Student: The target is a TlpA disulfide reductase family protein, with this sequence: MTMFPPRRRTLLALATTAALAAGATACGTGTTPAKTTAAGGTAKGSVSKDGTEVTTISDEKIQVPGEKPTAVFFFSVGCGECSEGAKSLAKAGKELNGKANVLAVDMDPGESPQLIRQFLDYIKAPQLPAVIDKNATLSQRYQVAALSTLIVVDPAGKVTYRATDPGPEAIQAALEKAGAK

The starting minibinder has this sequence: QSLKELKGEFPPAKPLEFYVDLIKDENPMSEKKLIKLYREFKDKFGGRSRDITSDEITDFLKEFIKNN

Structure prediction before any mutation:
Amino acid sequence: MTMFPPRRRTLLALATTAALAAGATACGTGTTPAKTTAAGGTAKGSVSKDGTEVTTISDEKIQVPGEKPTAVFFFSVGCGECSEGAKSLAKAGKELNGKANVLAVDMDPGESPQLIRQFLDYIKAPQLPAVIDKNATLSQRYQVAALSTLIVVDPAGKVTYRATDPGPEAIQAALEKAGAK
Amino acid sequence: QSLKELKGEFPPAKPLEFYVDLIKDENPMSEKKLIKLYREFKDKFGGRSRDITSDEITDFLKEFIKNN
């Protein structure tokens, strides 16, 4: 029975490409040499070692702190209450897309990028940027222990807002206060 | 006992709805079977909260389908 293969065997088995053996072109997956955009060496769907750069599961680069304030929501797919918070973040990001960054951080290292994409599609937020915090780098950096926590990080790196499951208007207001025009 | 009441009695089971939807084309479940699913989930995980992992949920669901 293969009902939930994505999680454990997702293409990662195929992604013996982790073995990237053939020099610069061995990972002719096309993402290896040309997609390395920063010295940080941040893999897709992961957080840089110092927690300042995120490469989302959609290969988007986000700096936290960055030029714009960022709302960061800590969730997991297994957290039943987190779906509303993820929707609220996505809605606030839509309203402020040019003025702020939004990021969903998955705190469960057992959840795959494919599972997260399926979940985001299910809640009708497929565009929500997401990353997996496998080493707890972001949660430790921002002192987040609980699922459903939302923080706002301003461009100076200060956490200016912290709440459990805030609604989209509260998120938007917190981002505006942190410098979203 | 209705499916709606069972879902409300144990909120940590909310992700089951997503997982059931994820597999519905290959593993459709009647309302009667869903009632059994949620009841057994609550029996197994009662007393737990947000710490139930996706692995635990999916392993439970796999075993349920295998046995039903």

Tutor: All the structures and binding effects we discuss are computed predictions, and none has been measured.

Student: What happens in the first round, with tryptophan in place of the binder's Phe18?

Tutor: Phe18, on helix 2, rests against the target's Val77, Leu115, Gln118, Phe119 and Tyr122. With tryptophan there, the design is predicted to bind far more weakly, and no reliable bound arrangement emerges. The double ring is probably too large for this mostly hydrophobic pocket. The starting sequence remains the working design.

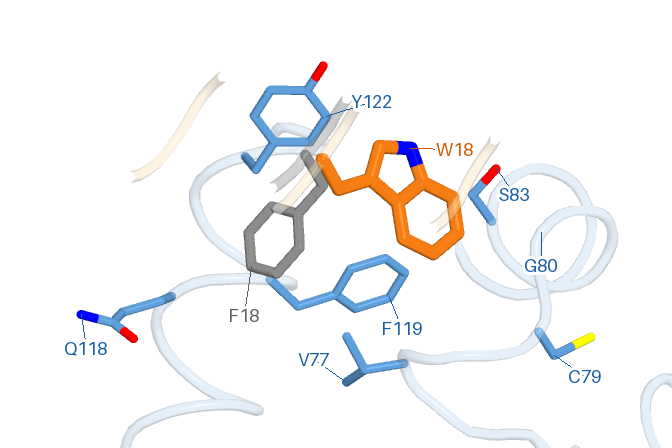
Tryptophan (orange) in place of Phe18 (gray), overlaid on the earlier pose, with target residues including Val77, Phe119 and Tyr122 in blue. Here and below, any dashes link polar atoms that lie close in one sampled model; some don't hold up in repeat predictions, and the text doesn't count them.

Student: What about glutamate in place of Pro15?

Tutor: Pro15, also on helix 2, lies against the target's Gly78 and Gly80. This replacement is expected to hurt badly, and the binder can no longer be placed with confidence. Glycines leave the target's backbone exposed, which may suit a compact, nonpolar ring much better than a charged group that needs water around it.

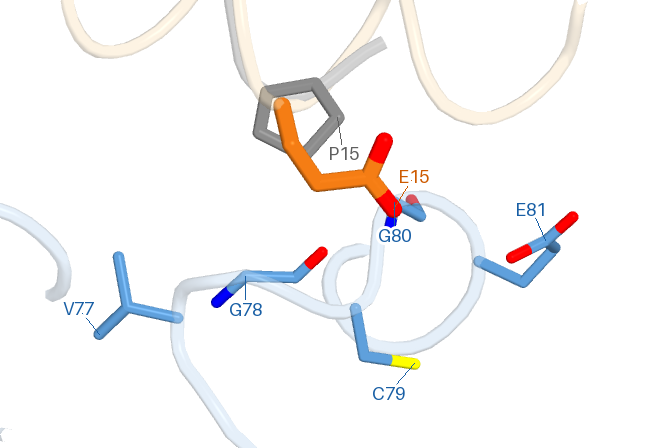
Glutamate in place of Pro15, overlaid on the earlier pose beside the target loop from Val77 to Glu81.

Student: And lysine in place of Asp55?

Tutor: Asp55, on helix 4, only grazes the target's Gly110. Lysine is predicted to boost binding, so it enters the working design. It makes no lasting contact, and the binder's Lys14 loses its packing against the target's Gly80, so direct contacts don't explain the gain. Trading a negative charge for a positive one may suit a site that includes the target's Asp108 and Glu111.

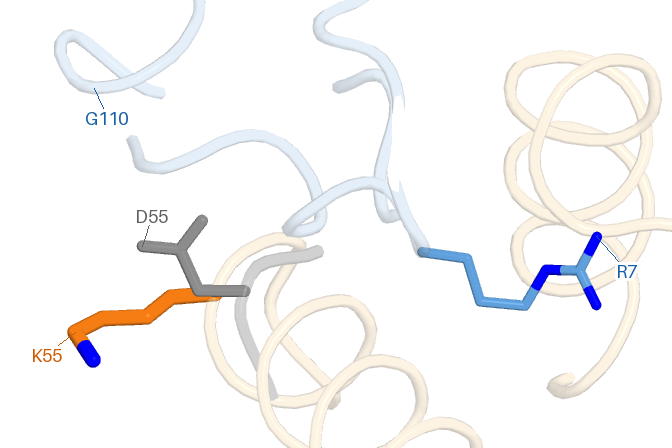
Lysine in place of Asp55, with the target's Arg7 and Gly110.

Student: How does tyrosine in place of Asn27 fare?

Tutor: Asn27 sits in a binder loop and has no consistent contact with the target. The variant is predicted to bind more weakly, so asparagine stays. Tyrosine finds no stable partner either, although the binder's Lys14 again meets the target's Gly80. The contacts leave the loss unexplained.

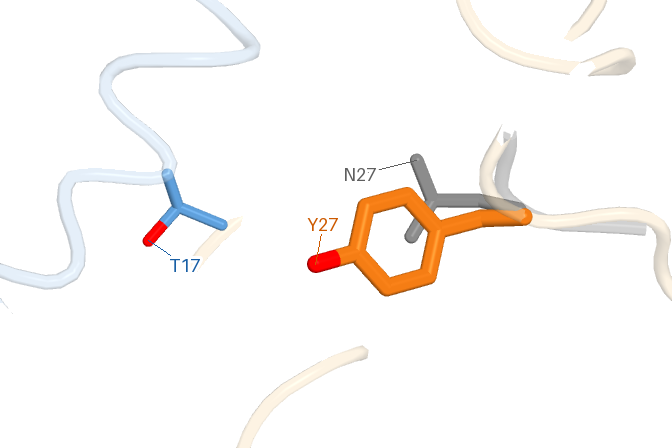
Tyrosine in place of Asn27, with the target's Thr17 and the earlier binder overlaid on the new pose.

Student: What does phenylalanine in place of Tyr19 do?

Tutor: In the working design, Tyr19 on helix 2 leans on the target's Val77 and Leu115. The replacement is expected to help, and it is carried forward with Lys55. Phenylalanine touches the same residues. It keeps the ring and drops the hydroxyl, which plausibly makes it easier to bury against those nonpolar side chains.

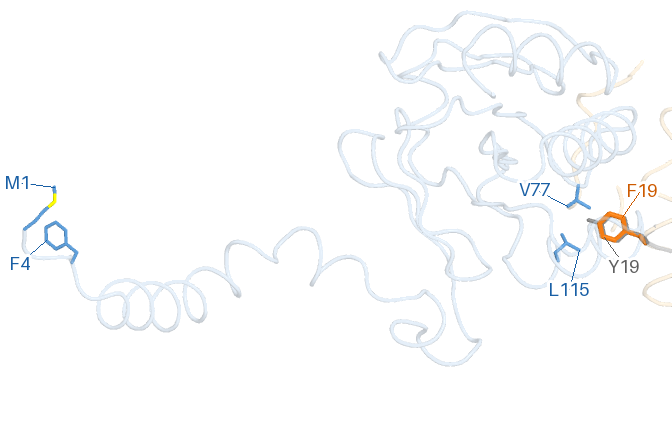
Phenylalanine in place of Tyr19, with the target's Phe4, Val77 and Leu115.

Student: The next round puts leucine in place of Phe18. What follows?

Tutor: Phe18 still occupies the pocket lined by the target's Val77, Leu115, Gln118, Phe119 and Tyr122. Leucine is predicted to diminish binding sharply, leaving no trustworthy model of the complex. Hydrophobic character alone seems insufficient. Since both the larger tryptophan and the smaller leucine fare poorly, the pocket probably depends on the size and flat shape of the phenyl ring.

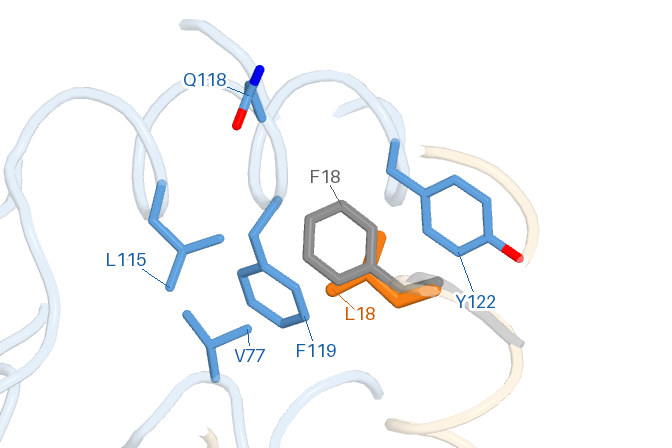
Leucine in place of Phe18, overlaid on the earlier pose among the target's Val77, Leu115, Gln118, Phe119 and Tyr122.

Student: How about threonine in place of Lys14?

Tutor: Lys14, on helix 2, now only brushes the target's Gly80, Ser83 and Glu84. Predicted binding is essentially unchanged, and the working design keeps lysine. Threonine lightly meets the target's Ser83, Tyr122 and Ile123. Elsewhere, the binder's Pro12 settles against the target's Gly80, while its Ser49 forms a backbone hydrogen bond with that glycine and rests on the target's Glu81. These extra contacts apparently bring no net benefit.

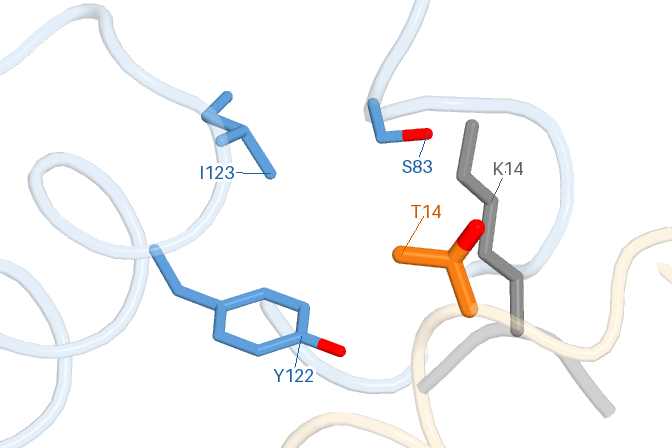
Threonine in place of Lys14, with the target's Ser83, Tyr122 and Ile123 and the earlier binder overlaid on the new pose.

Student: What comes of tryptophan in place of Ile57?

Tutor: Ile57, on helix 4, makes glancing contact with the target's Gly78. Tryptophan is expected to hurt a great deal, and the binder's position becomes uncertain. A light contact need not mean spare room: the bulky ring may crowd the target loop or disturb the binder's own packing.

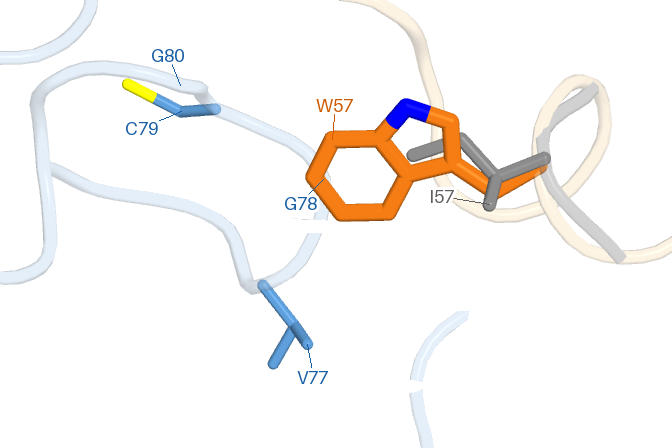
Tryptophan in place of Ile57, overlaid on the earlier pose beside the target's Val77, Gly78, Cys79 and Gly80.

Student: And asparagine in place of Phe19?

Tutor: Phe19 covers the target's Val77 and Leu115. This variant is predicted to bind much more weakly, with no dependable pose to inspect. A short, polar amide presumably cannot cover that hydrophobic patch as either aromatic ring does. That fits the order at this position: phenylalanine, then tyrosine, with asparagine far behind phenylalanine.

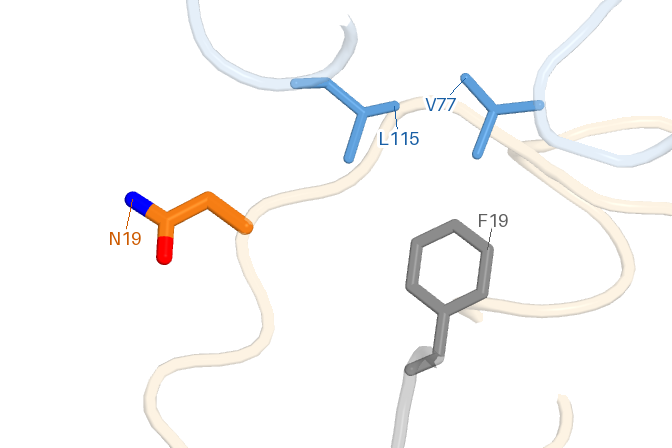
Asparagine in place of Phe19, overlaid on the earlier pose with the target's Val77 and Leu115.

Student: What is the effect of proline in place of Lys14?

Tutor: Lys14 still skims the target's Gly80, Ser83 and Glu84. Proline is predicted to diminish binding. It retains just a faint touch on the target's Gly80, with which the binder's Ser49 gains a backbone hydrogen bond. Threonine also removes the charge and is tolerated, so the likelier cost is the restriction proline puts on the backbone.

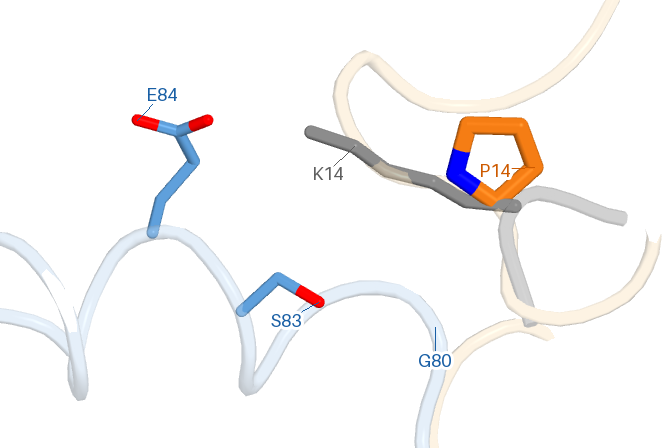
Proline in place of Lys14, with the target's Gly80, Ser83 and Glu84.

Student: What about valine in place of Arg50?

Tutor: Arg50 reaches from a binder loop to lie against the target's Cys79, Glu81, Leu147 and Ser148, and forms a salt bridge with its Asp165. Valine is expected to hurt severely. Only a slight contact with the target's Leu147 remains. A short, uncharged side chain probably lacks both the reach and the attraction this acidic region calls for.

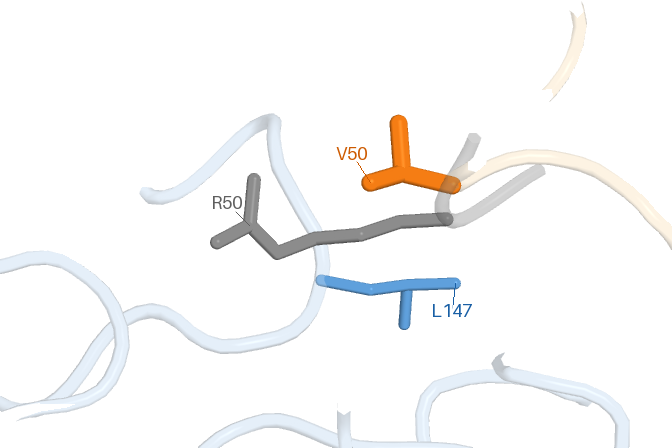
Valine in place of Arg50, with the target's Leu147 and the earlier binder overlaid on the new pose.

Student: How does the round with tyrosine in place of Ile52 go?

Tutor: Ile52, in the same loop, just reaches the target's Gly78 and Cys79. With tyrosine, the design is predicted to bind more weakly. Its backbone forms a hydrogen bond with that of the target's Gly78, and the binder's Asp51 meets the target's Leu147, but Arg50 loses its packing against the target's Cys79. The large ring may rearrange the loop at a cost the new contacts cannot repay.

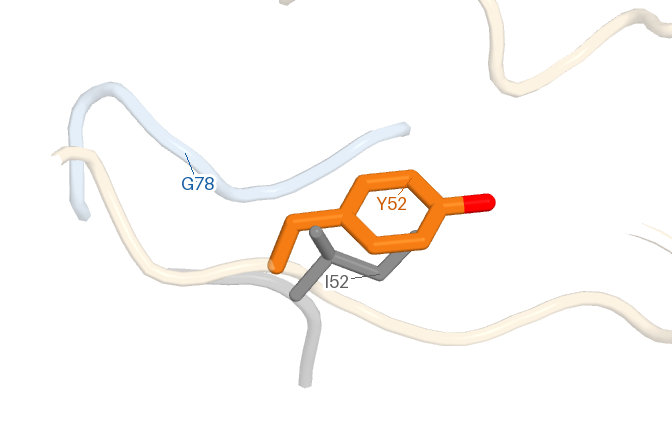
Tyrosine in place of Ile52, with the target's Gly78.

Student: And valine in place of Ile52?

Tutor: The starting point is again isoleucine's light contact with the target's Gly78 and Cys79. The valine variant is predicted to bind more tightly and becomes the working design, retaining Phe19 and Lys55. Valine grazes the same residues, so the contacts offer no explanation. Perhaps a smaller branched side chain lets the loop sit more comfortably, which would agree with the tyrosine result.

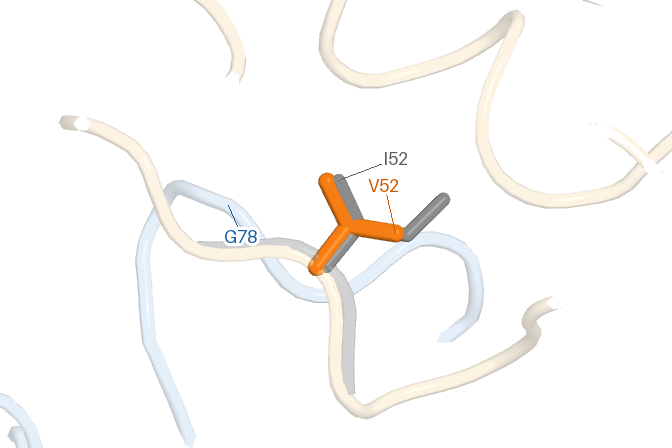
Valine in place of Ile52, with the target's Gly78.

Student: What happens with lysine in place of Arg50?

Tutor: Arg50 now lies against the target's Cys79, Glu81, Leu147 and Ser148, with salt bridges to Glu81 and Asp165 and a hydrogen bond to Ser148. Lysine is expected to hurt. It preserves the packing and salt bridges, and the binder's Pro11 gains contact with the target's Glu81, but the hydrogen bond disappears. Taken with valine at this position, that suggests length and charge do much of the work, while arginine's broad guanidinium group adds hydrogen bonding.

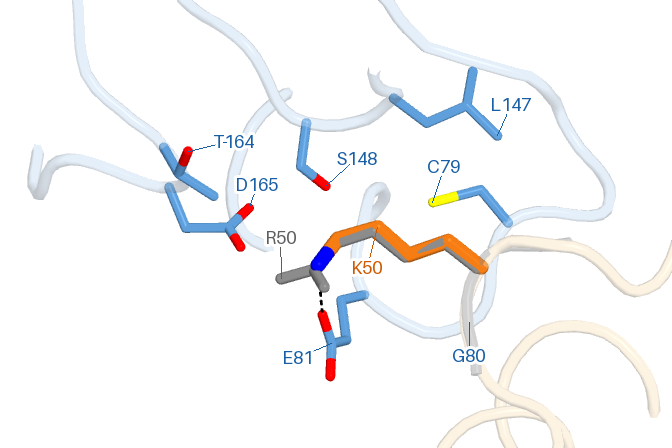
Lysine in place of Arg50, with target residues including Glu81, Ser148 and Asp165 and the earlier binder overlaid on the new pose.

Student: What does tyrosine in place of Asn27 do now that the binder carries Phe19 and Val52?

Tutor: Asn27 still has no stable partner on the target. Once more, tyrosine is predicted to diminish binding. It brushes the target's Leu11, the binder shifts, and Arg50 loses its packing against the target's Cys79 and Glu81, along with the salt bridge to Glu81. That may contribute here, but the earlier round shows no such losses, so a shared cause could be that asparagine better suits the binder's loop.

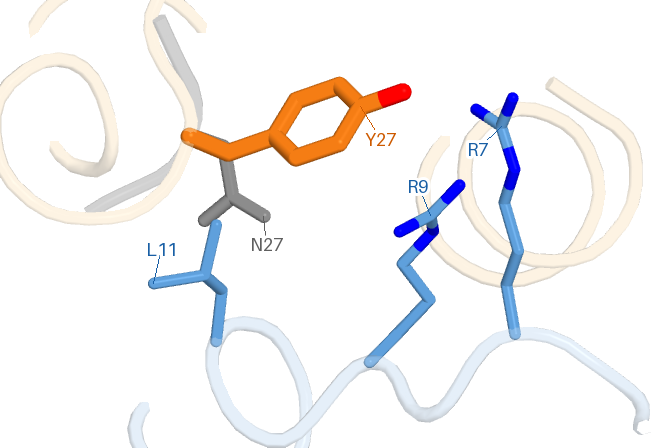
Tyrosine in place of Asn27, with the target's Arg7, Arg9 and Leu11 and the earlier binder overlaid on the new pose.

Student: And aspartate in place of Phe18?

Tutor: Phe18 remains nestled among the target's Val77, Leu115, Gln118, Phe119 and Tyr122. The aspartate variant is predicted to bind far more weakly, and it has no convincing placement on the target. It likely leaves the pocket underfilled while bringing a charge into largely nonpolar surroundings.

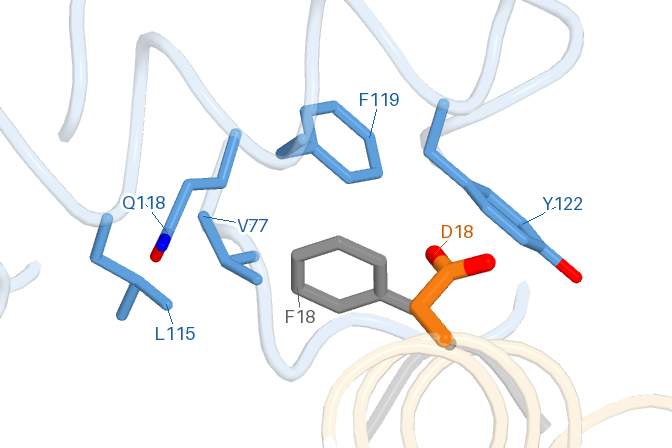
Aspartate in place of Phe18, overlaid on the earlier pose among the target's Val77, Leu115, Gln118, Phe119 and Tyr122.

Student: Which design comes out best overall?

Tutor: It is the one with phenylalanine in place of Tyr19, valine in place of Ile52 and lysine in place of Asp55. It is predicted to bind far more tightly than the starting design, and its interface is modelled with confidence. Its sequence is: QSLKELKGEFPPAKPLEFFVDLIKDENPMSEKKLIKLYREFKDKFGGRSRDVTSKEITDFLKEFIKNN

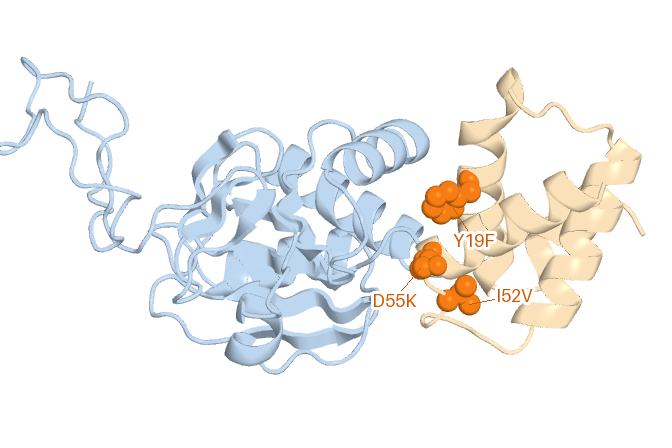
The whole final complex, with the target in pale blue, the binder in pale orange and the side chains that differ from the start as orange spheres.

Student: So what does this target want from a binder?

Tutor: The predictions favor a closely fitted, nonpolar face on helix 2. The binder's Phe18 fills the pocket around the target's Val77, Leu115, Phe119 and Tyr122, Phe19 covers the Val77 and Leu115 side of it, and Pro15 lies against the target's Gly78 and Gly80. They also favor arginine at binder position 50, pairing with the target's Glu81 and Asp165 and hydrogen bonding to its Ser148.

Around these anchors, the binder does best with a small valine at 52 and with lysine rather than aspartate at 55. Position 14 accepts lysine or threonine, though lysine forms a salt bridge with the target's Glu84 in the final model. The binder's Ser49 and Ser54 form hydrogen bonds with the target's Glu81 and Glu111 respectively, but no round tests their importance.

The predictions argue against changing the ring at binder position 18, putting a negative charge at 15 or a small polar group at 19, and shortening or neutralizing the side chain at 50. They also disfavor proline at 14 and bulky aromatic rings at 27, 52 and 57.